The target is Hcp, the type VI secretion system tube protein, from Cellulomonas.

Target sequence: MSTHAYLRIESVEGGSTDRHHEGWIEVRSFTWSETSGAGAGGHAAVSGRVTASPLVVTADVSVASPRLMVACARNERFDVAELEVVQAGENGGRPFLRWRLQDVVVSGYAVTAEDFLPVDTITLRFESLRFDVVPQQPDGTPGSPVTGEVDFTRPSR

Starting binder sequence: GKEMSAAAKTIIEVVKKNIEEQSKKSKLIEAKPEVIELEDGALIALPLTFENGERKGQMVGKFSKKDAELFLEKIEKVLKKLLEEN

Here is the predicted structure of the unmutated complex.
């Protein structure tokens, strides 16, 4: 059993056959960051604003790829996208990390092929993020989620 | 495979570029990489602090063991160089 990651963009059909992620896009890797600004003297209250990078995801080219290419070209807006990292476990595992993005645009789409293994690079911009981490308890069952949420269009959220 | 995947190469370059661009604005003064090992990969958090007081949290995730090892090697080299600049 191995760790898997899945991306769902509302109304976009991916190729996953995982029983808990049917139709999701299988993800190979991702990166995201946020930066809190600083004012003079390094006071957090002075900065008040947080900026986020886009979410950058890599995935094998799939049935979703033509749809993503067009969405990028048309600046299509999606209400929701979700990224889940699933730890290996019984009957398909369980989520460890969950991101829910709102007001999403595919701001970049690229395909790179090496040795006949084409890979999508998908760049998502979004207005807000809910980030859940689901710790594993000592007996292997899921613990209570730890949640953070930020709306990047508003200061001091 | 016998090489770092195209997916991993892409993510490594995005992360390097983001860190290097931020470091041009203000010197990197602290980096505390944290690794959450997975059965066949990693989630990597990179909390970074810059001289102007800005703090950046870079999250990178879900590499194969090979790609995760290569990522860490490459990023630690970048961080070491940036921490040593005048």
């Amino acid at each position: 059993m191995s760790t898997h990651a899945y991306l769902r963009i509302e109304s976009v059909e991916g190729g996953s056959t995982d029983r808990h992620h049917e139709g999701w896009i299988e993800v190979r890797s991702f990166t995201w960051s946020e930066t809190s600004g600083a004012g003079a003297g390094g006071h957090a209250a002075v900065s008040g604003r947080v900026t986020a990078s886009p979410l950058v995801v890599t995935a094998d080219v799939s049935v979703a790829s033509p749809r993503l290419m067009v969405a990028c070209a048309r600046n299509e807006r999606f209400d929701v996208a979700e990224l889940e990292v699933v730890q290996a476990g019984e009957n398909g595992g369980r989520p460890f990390l969950r991101w829910r993005l709102q007001d999403v645009v595919v701001s970049g789409y690229a395909v790179t092929a090496e040795d006949f293994l084409p890979v999508d690079t998908i760049t998502l911009r979004f207005e807000s993020l809910r980030f859940d981490v689901v710790p594993q308890q000592p007996d292997g069952t899921p613990g209570s989620p730890v949640t953070g949420e930020v709306d990047f269009t508003r200061p001091s959220r | 495979g016998k090489e770092m995947s195209a997916a991993a190469k892409t993510i490594i370059e995005v992360v390097k570029k983001n860190i290097e661009e931020q470091s041009k604005k203000s010197k990197l003064i602290e980096a505390k990489p944290e690794v959450i090992e997975l059965e066949d990969g990693a989630l990597i958090a990179l909390p970074l602090t810059f001289e102007n007081g800005e703090r950046k949290g870079q999250m990178v995730g879900k590499f194969s063991k090979k790609d995760a090892e290569l990522f860490l090697e490459k990023i630690e080299k970048v961080l070491k160089k940036l921490l040593e600049e005048n």

All structures and binding effects here are computed predictions, not experimental measurements.

## Mutant 1: Q58->G + F63->M

Each mutant is compared with the template, the best design so far, which is initially the starting binder. Its Q58, in strand 4, hydrogen-bonds to target T31 and packs against S33, while its loop residue F63 rests on target S29.

The pair is predicted to destabilize the complex greatly, leaving no reliable binding mode. Glycine removes the side-chain hydrogen bond and may loosen the strand, though F63->M could also contribute.

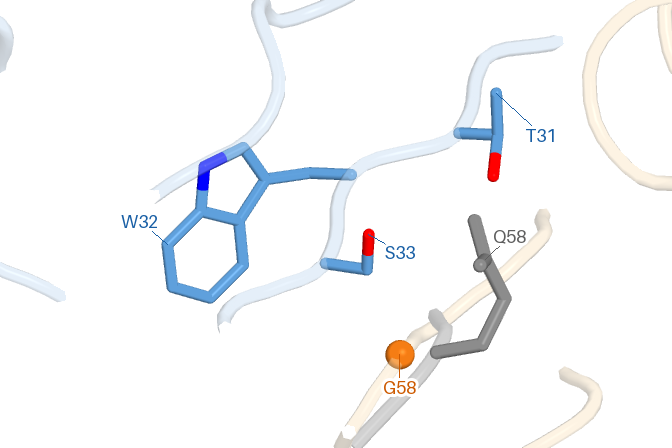
Q58->G near target T31, W32 and S33, with the old side chain gray, the new one orange and target residues blue. The close-ups each come from a single predicted structure, whose polar contacts are dashed; only those that persist from model to model count as bonds in the text.

## Mutant 2: E39->D + G41->K

Binder E39, in a loop, only grazes target S2 and T3. G41, in strand 3, has no lasting contact.

This mutant is superior by the score and becomes the template. D39 packs against target M1 and S2 and hydrogen-bonds to T3, while K41 hydrogen-bonds to S2 and packs against T3. Binder L38 gains a backbone hydrogen bond to target T3, and binder K62 trades its bond to the T3 backbone for bonds to those of V27 and R28. Together, the substitutions probably secure the target's polar N-terminus.

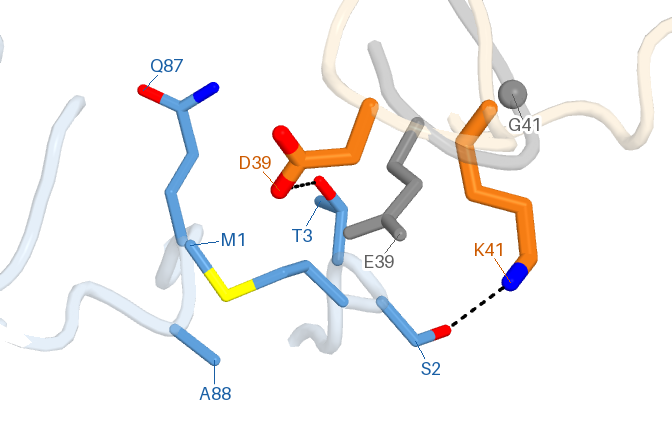
E39->D + G41->K with target M1, S2, T3, Q87 and A88.

## Mutant 3: A7->P + I11->P

Both positions lie in binder helix 1, where A7 touches target R28 and I11 covers S29, F30, T31 and T58.

The result is far inferior by the score, and the binder cannot be placed with confidence. Proline lacks the backbone NH that helical hydrogen bonding requires, so two prolines probably distort this helix.

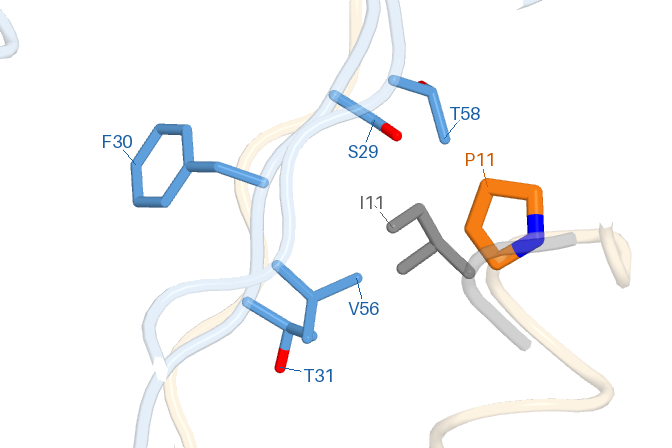
I11->P with target S29, F30, T31, V56 and T58.

## Mutant 4: A7->M + E54->K

The binder's small A7 sits against target R28, and E54, in strand 4, packs against target T35.

A large destabilization of the complex is predicted, with no dependable arrangement of the chains. Methionine may crowd the helix against the target, but the charge reversal at 54 cannot be excluded.

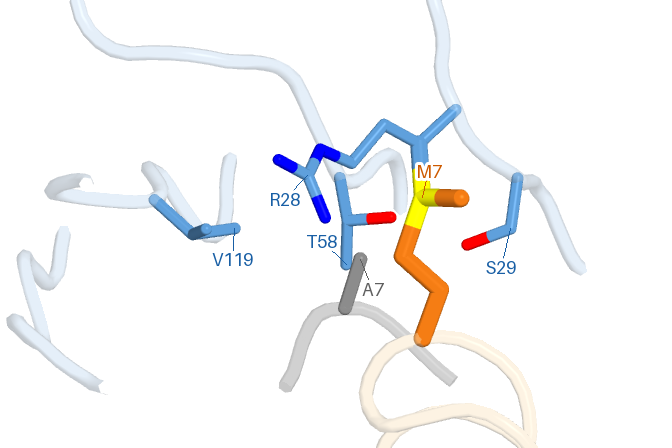
A7->M with target R28, S29, T58 and V119.

## Mutant 5: I11->K + V60->I

Binder I11 lies across target S29, F30, T31 and T58. V60, in strand 4, also touches target T31.

By the score this mutant is much inferior, and its docking is uncertain. Burying lysine's charge on an uncharged patch is the likelier cause, although the extra carbon at 60 is not tested alone.

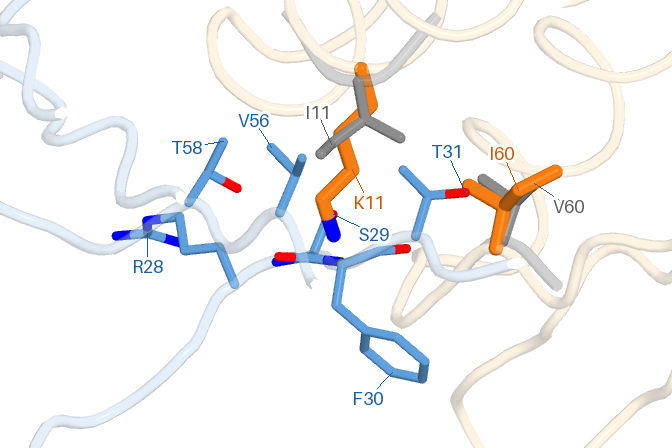
I11->K + V60->I overlaid on the template's pose, with target R28 to T31, V56 and T58.

## Mutant 6: K56->I + G61->F

In binder strand 4, K56 hydrogen-bonds to and packs against target S33, and G61 pairs backbone to backbone with target F30.

These substitutions are predicted to destabilize the complex. I56 touches target T35 instead of S33. F61 keeps the backbone pairing and packs against target T3, A5, F30 and V85, but binder L43, V60 and K62 lose their packing on F30, T31 and T3, respectively. The ring may displace its neighbors, and the lost bond to S33 may add to the cost.

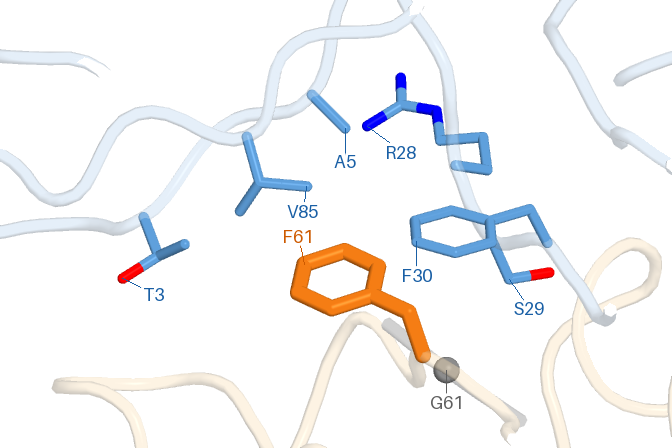
G61->F with target T3, A5, R28, S29, F30 and V85.

## Mutant 7: V15->H + K41->L

V15, in binder helix 1, contacts target T31. Binder K41 hydrogen-bonds to target S2 and rests on T3.

The mutant proves far inferior by the score and yields no credible complex. Histidine may be too bulky and polar for valine's place, while leucine gives up a polar group beside the target's N-terminus.

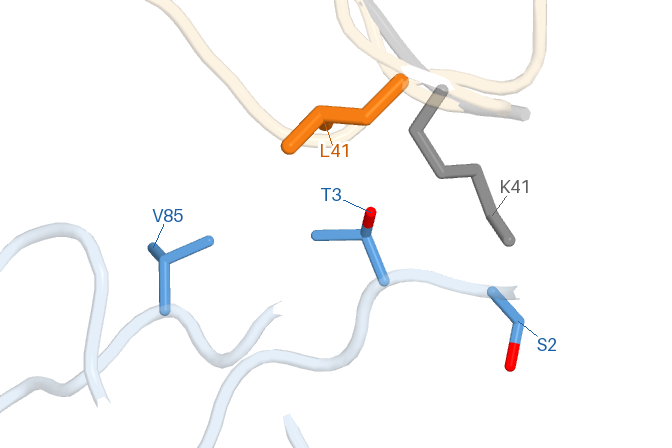
K41->L with target S2, T3 and V85.

## Mutant 8: I11->L + R55->H

Binder I11 packs against target S29, F30, T31 and T58, whereas R55, in strand 4, bonds to target S36 backbone to backbone.

The score is essentially unchanged, so the template stays. L11 keeps all of those contacts except T31, H55 preserves the backbone bond, and binder F63 settles against target S29. The tolerance is plausible because leucine is similarly hydrophobic and the bond at 55 does not involve the side chain.

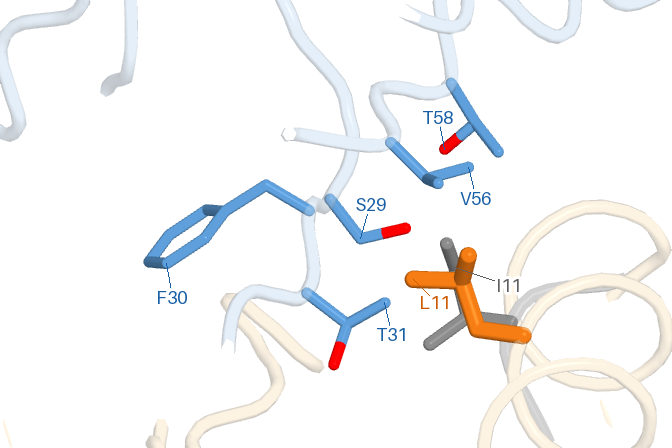
I11->L with target S29, F30, T31, V56 and T58.

## Mutant 9: K41->H + V60->D

Binder K41 engages target S2 and T3, and V60 packs against target T31.

Here the complex is predicted to be strongly destabilized, with no trustworthy pose. Aspartate favors strands poorly and puts a charge into a packed site, which may explain the result, but histidine's share is unknown.

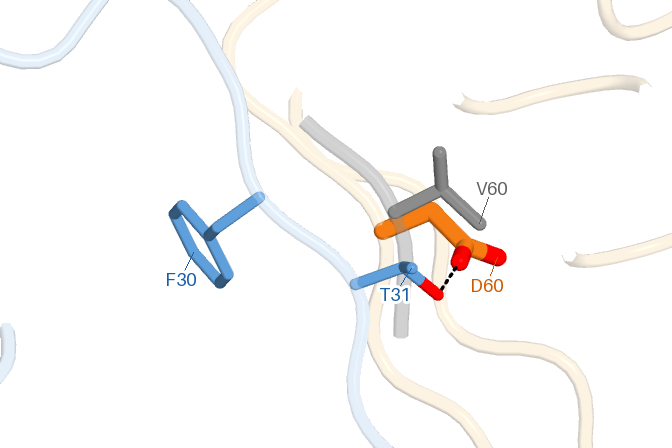
V60->D with target F30 and T31.

## Mutant 10: D39->Q + K41->I

Binder D39 touches target M1 and S2 and hydrogen-bonds to T3. K41 bonds to target S2 and packs against T3.

This combination is inferior by the score. Q39 hydrogen-bonds to target Q87 and Q136 instead, and I41 retains only the T3 packing. Binder D40 gains a bond to target T3, but binder L38 loses its hold on that residue and K62 no longer packs there. The new bonds apparently fail to compensate for a looser grip on the N-terminus.

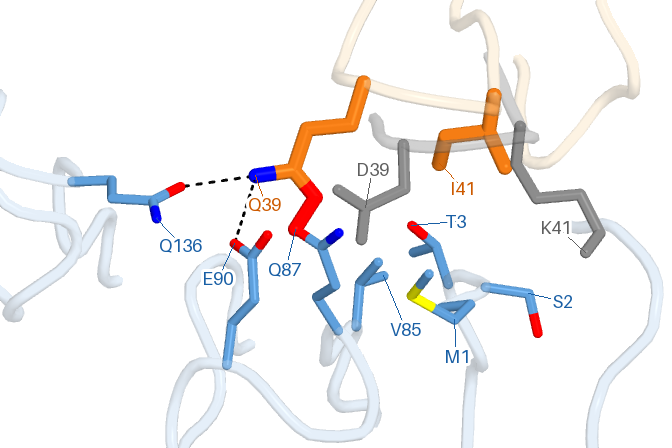
D39->Q + K41->I with target M1, S2, T3, V85, Q87, E90 and Q136.

## Mutant 11: D40->H + R55->W

The binder's loop residue D40 hydrogen-bonds to target S2 and the T3 backbone, and R55 pairs with target S36.

The prediction is a severe destabilization of the complex, whose geometry becomes uncertain. Since position 55 accepts histidine in mutant 8, losing aspartate's hydrogen bonds is the first suspect, though tryptophan's bulk could also matter.

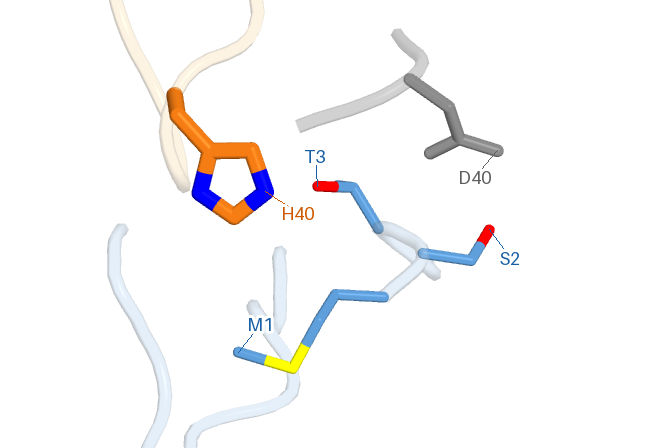
D40->H overlaid on the template's pose, with target M1, S2 and T3.

## Mutant 12: Q22->I + L43->P

Q22, in binder helix 1, hardly reaches target T35. L43, in strand 3, packs against target F30.

The score marks this mutant as far inferior, and no convincing binding mode emerges. Proline probably disrupts the binder's sheet and removes hydrophobic packing, making it a likelier cause than the peripheral isoleucine.

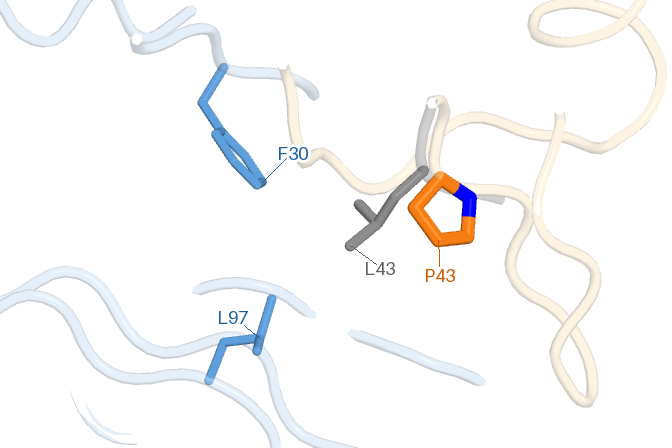
L43->P overlaid on the template's pose, with target F30 and L97.

## Mutant 13: D40->R + F63->T

Binder D40 bonds to target S2 and the T3 backbone, while F63 only brushes target S29.

Together the substitutions are predicted to destabilize the complex substantially. R40 contacts target Q87 and Q136 instead, and T63 packs against target H4 and bonds to the R28 backbone. Binder L38 loses target T3, and binder V60 loses T31. As in mutant 10, trading the N-terminus for these glutamines seems unfavorable.

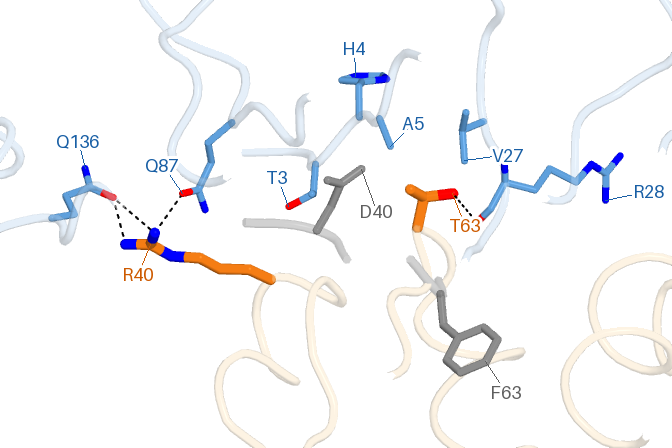
D40->R + F63->T with the template overlaid on the new pose, beside target T3, H4, A5, V27, R28, Q87 and Q136.

## Mutant 14: T10->I + K41->R

T10, in binder helix 1, packs against target T58 and T121. Binder K41 bonds to target S2 and touches T3.

The pair is predicted to stabilize the complex, and this mutant becomes the template. I10 keeps both contacts and adds target V119, while binder D39 gains contact with target A88. R41 still packs against T3 but drops the S2 bond. Better hydrophobic packing by isoleucine is a plausible explanation, although neither substitution is tested alone.

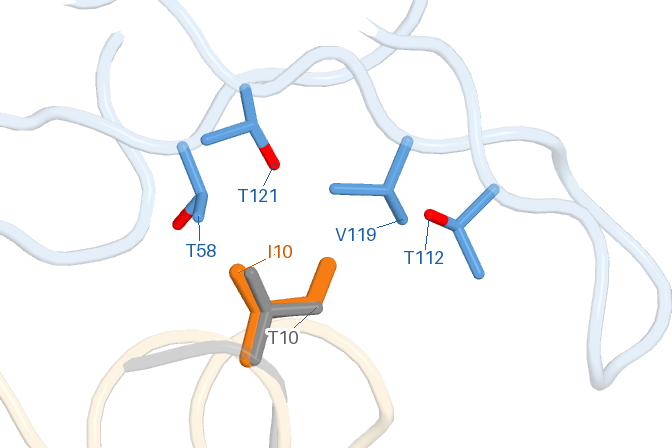
T10->I with target T58, T112, V119 and T121.

## Mutant 15: V60->Y + K62->R

Binder V60 touches target T31. K62, in a loop, packs against target T3, H4 and A5 and bonds to the V27 and R28 backbones.

This mutant is far inferior by the score. Y60 makes little contact with target F30 and T31. R62 bonds to the target's T3 and R28 backbones and packs against H4, A5 and F30. Binder L38 loses its bond to target T3, and D39 its packing on S2. The larger side chains may push the N-terminus out of position.

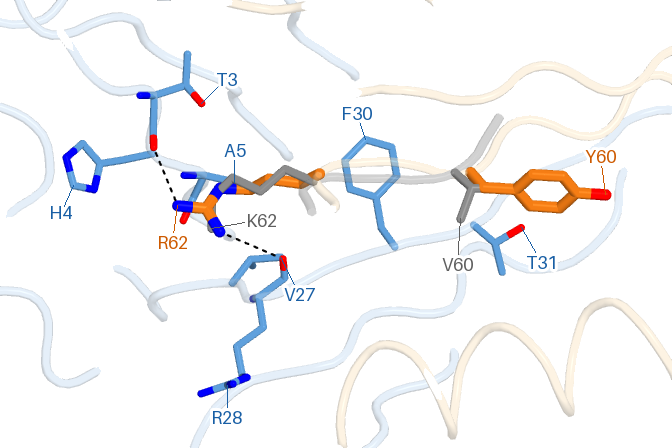
V60->Y + K62->R with target T3, H4, A5, V27, R28, F30 and T31.

## What the predictions favor

Mutant 14 is the best design overall. It carries T10->I + E39->D + G41->R, has a confidently modeled interface, and is far superior to the starting binder by the score.

Final binder sequence: GKEMSAAAKIIIEVVKKNIEEQSKKSKLIEAKPEVIELDDRALIALPLTFENGERKGQMVGKFSKKDAELFLEKIEKVLKKLLEEN

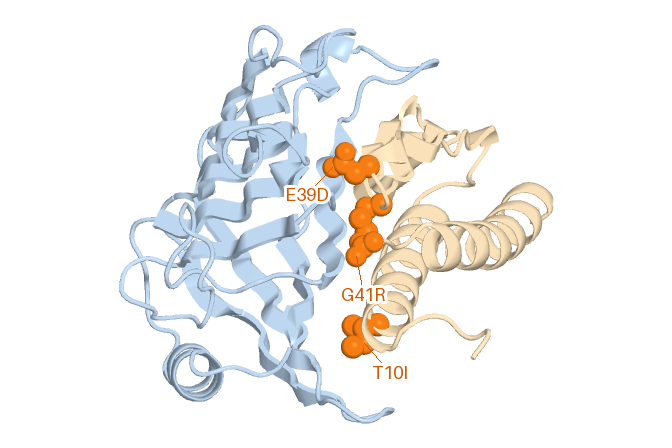
The final complex, with the target pale blue, the binder pale orange and side chains that differ from the start as orange spheres.

The predictions favor a binder whose strand 4 pairs with the target backbone from F30 to S36. That strand suits polar side chains at 56 and 58 facing target S33 and T31, valine at 60 and glycine at 61, with L43 alongside on target F30.

Helix 1 covers the adjoining target surface. The favored pattern is alanine at 7, isoleucine at 10 against target T58, V119 and T121, isoleucine or leucine at 11, and valine at 15.

The target's N-terminus is best held by the binder's L38 backbone, aspartates at 39 and 40, a long basic residue at 41 and lysine at 62.

Because every mutant combines two substitutions, these preferences are inferences. The predictions argue against prolines in the helix or sheet, charges at 11 or 60, bulky rings at 60 or 61, and new contacts gained at the expense of target S2 and T3.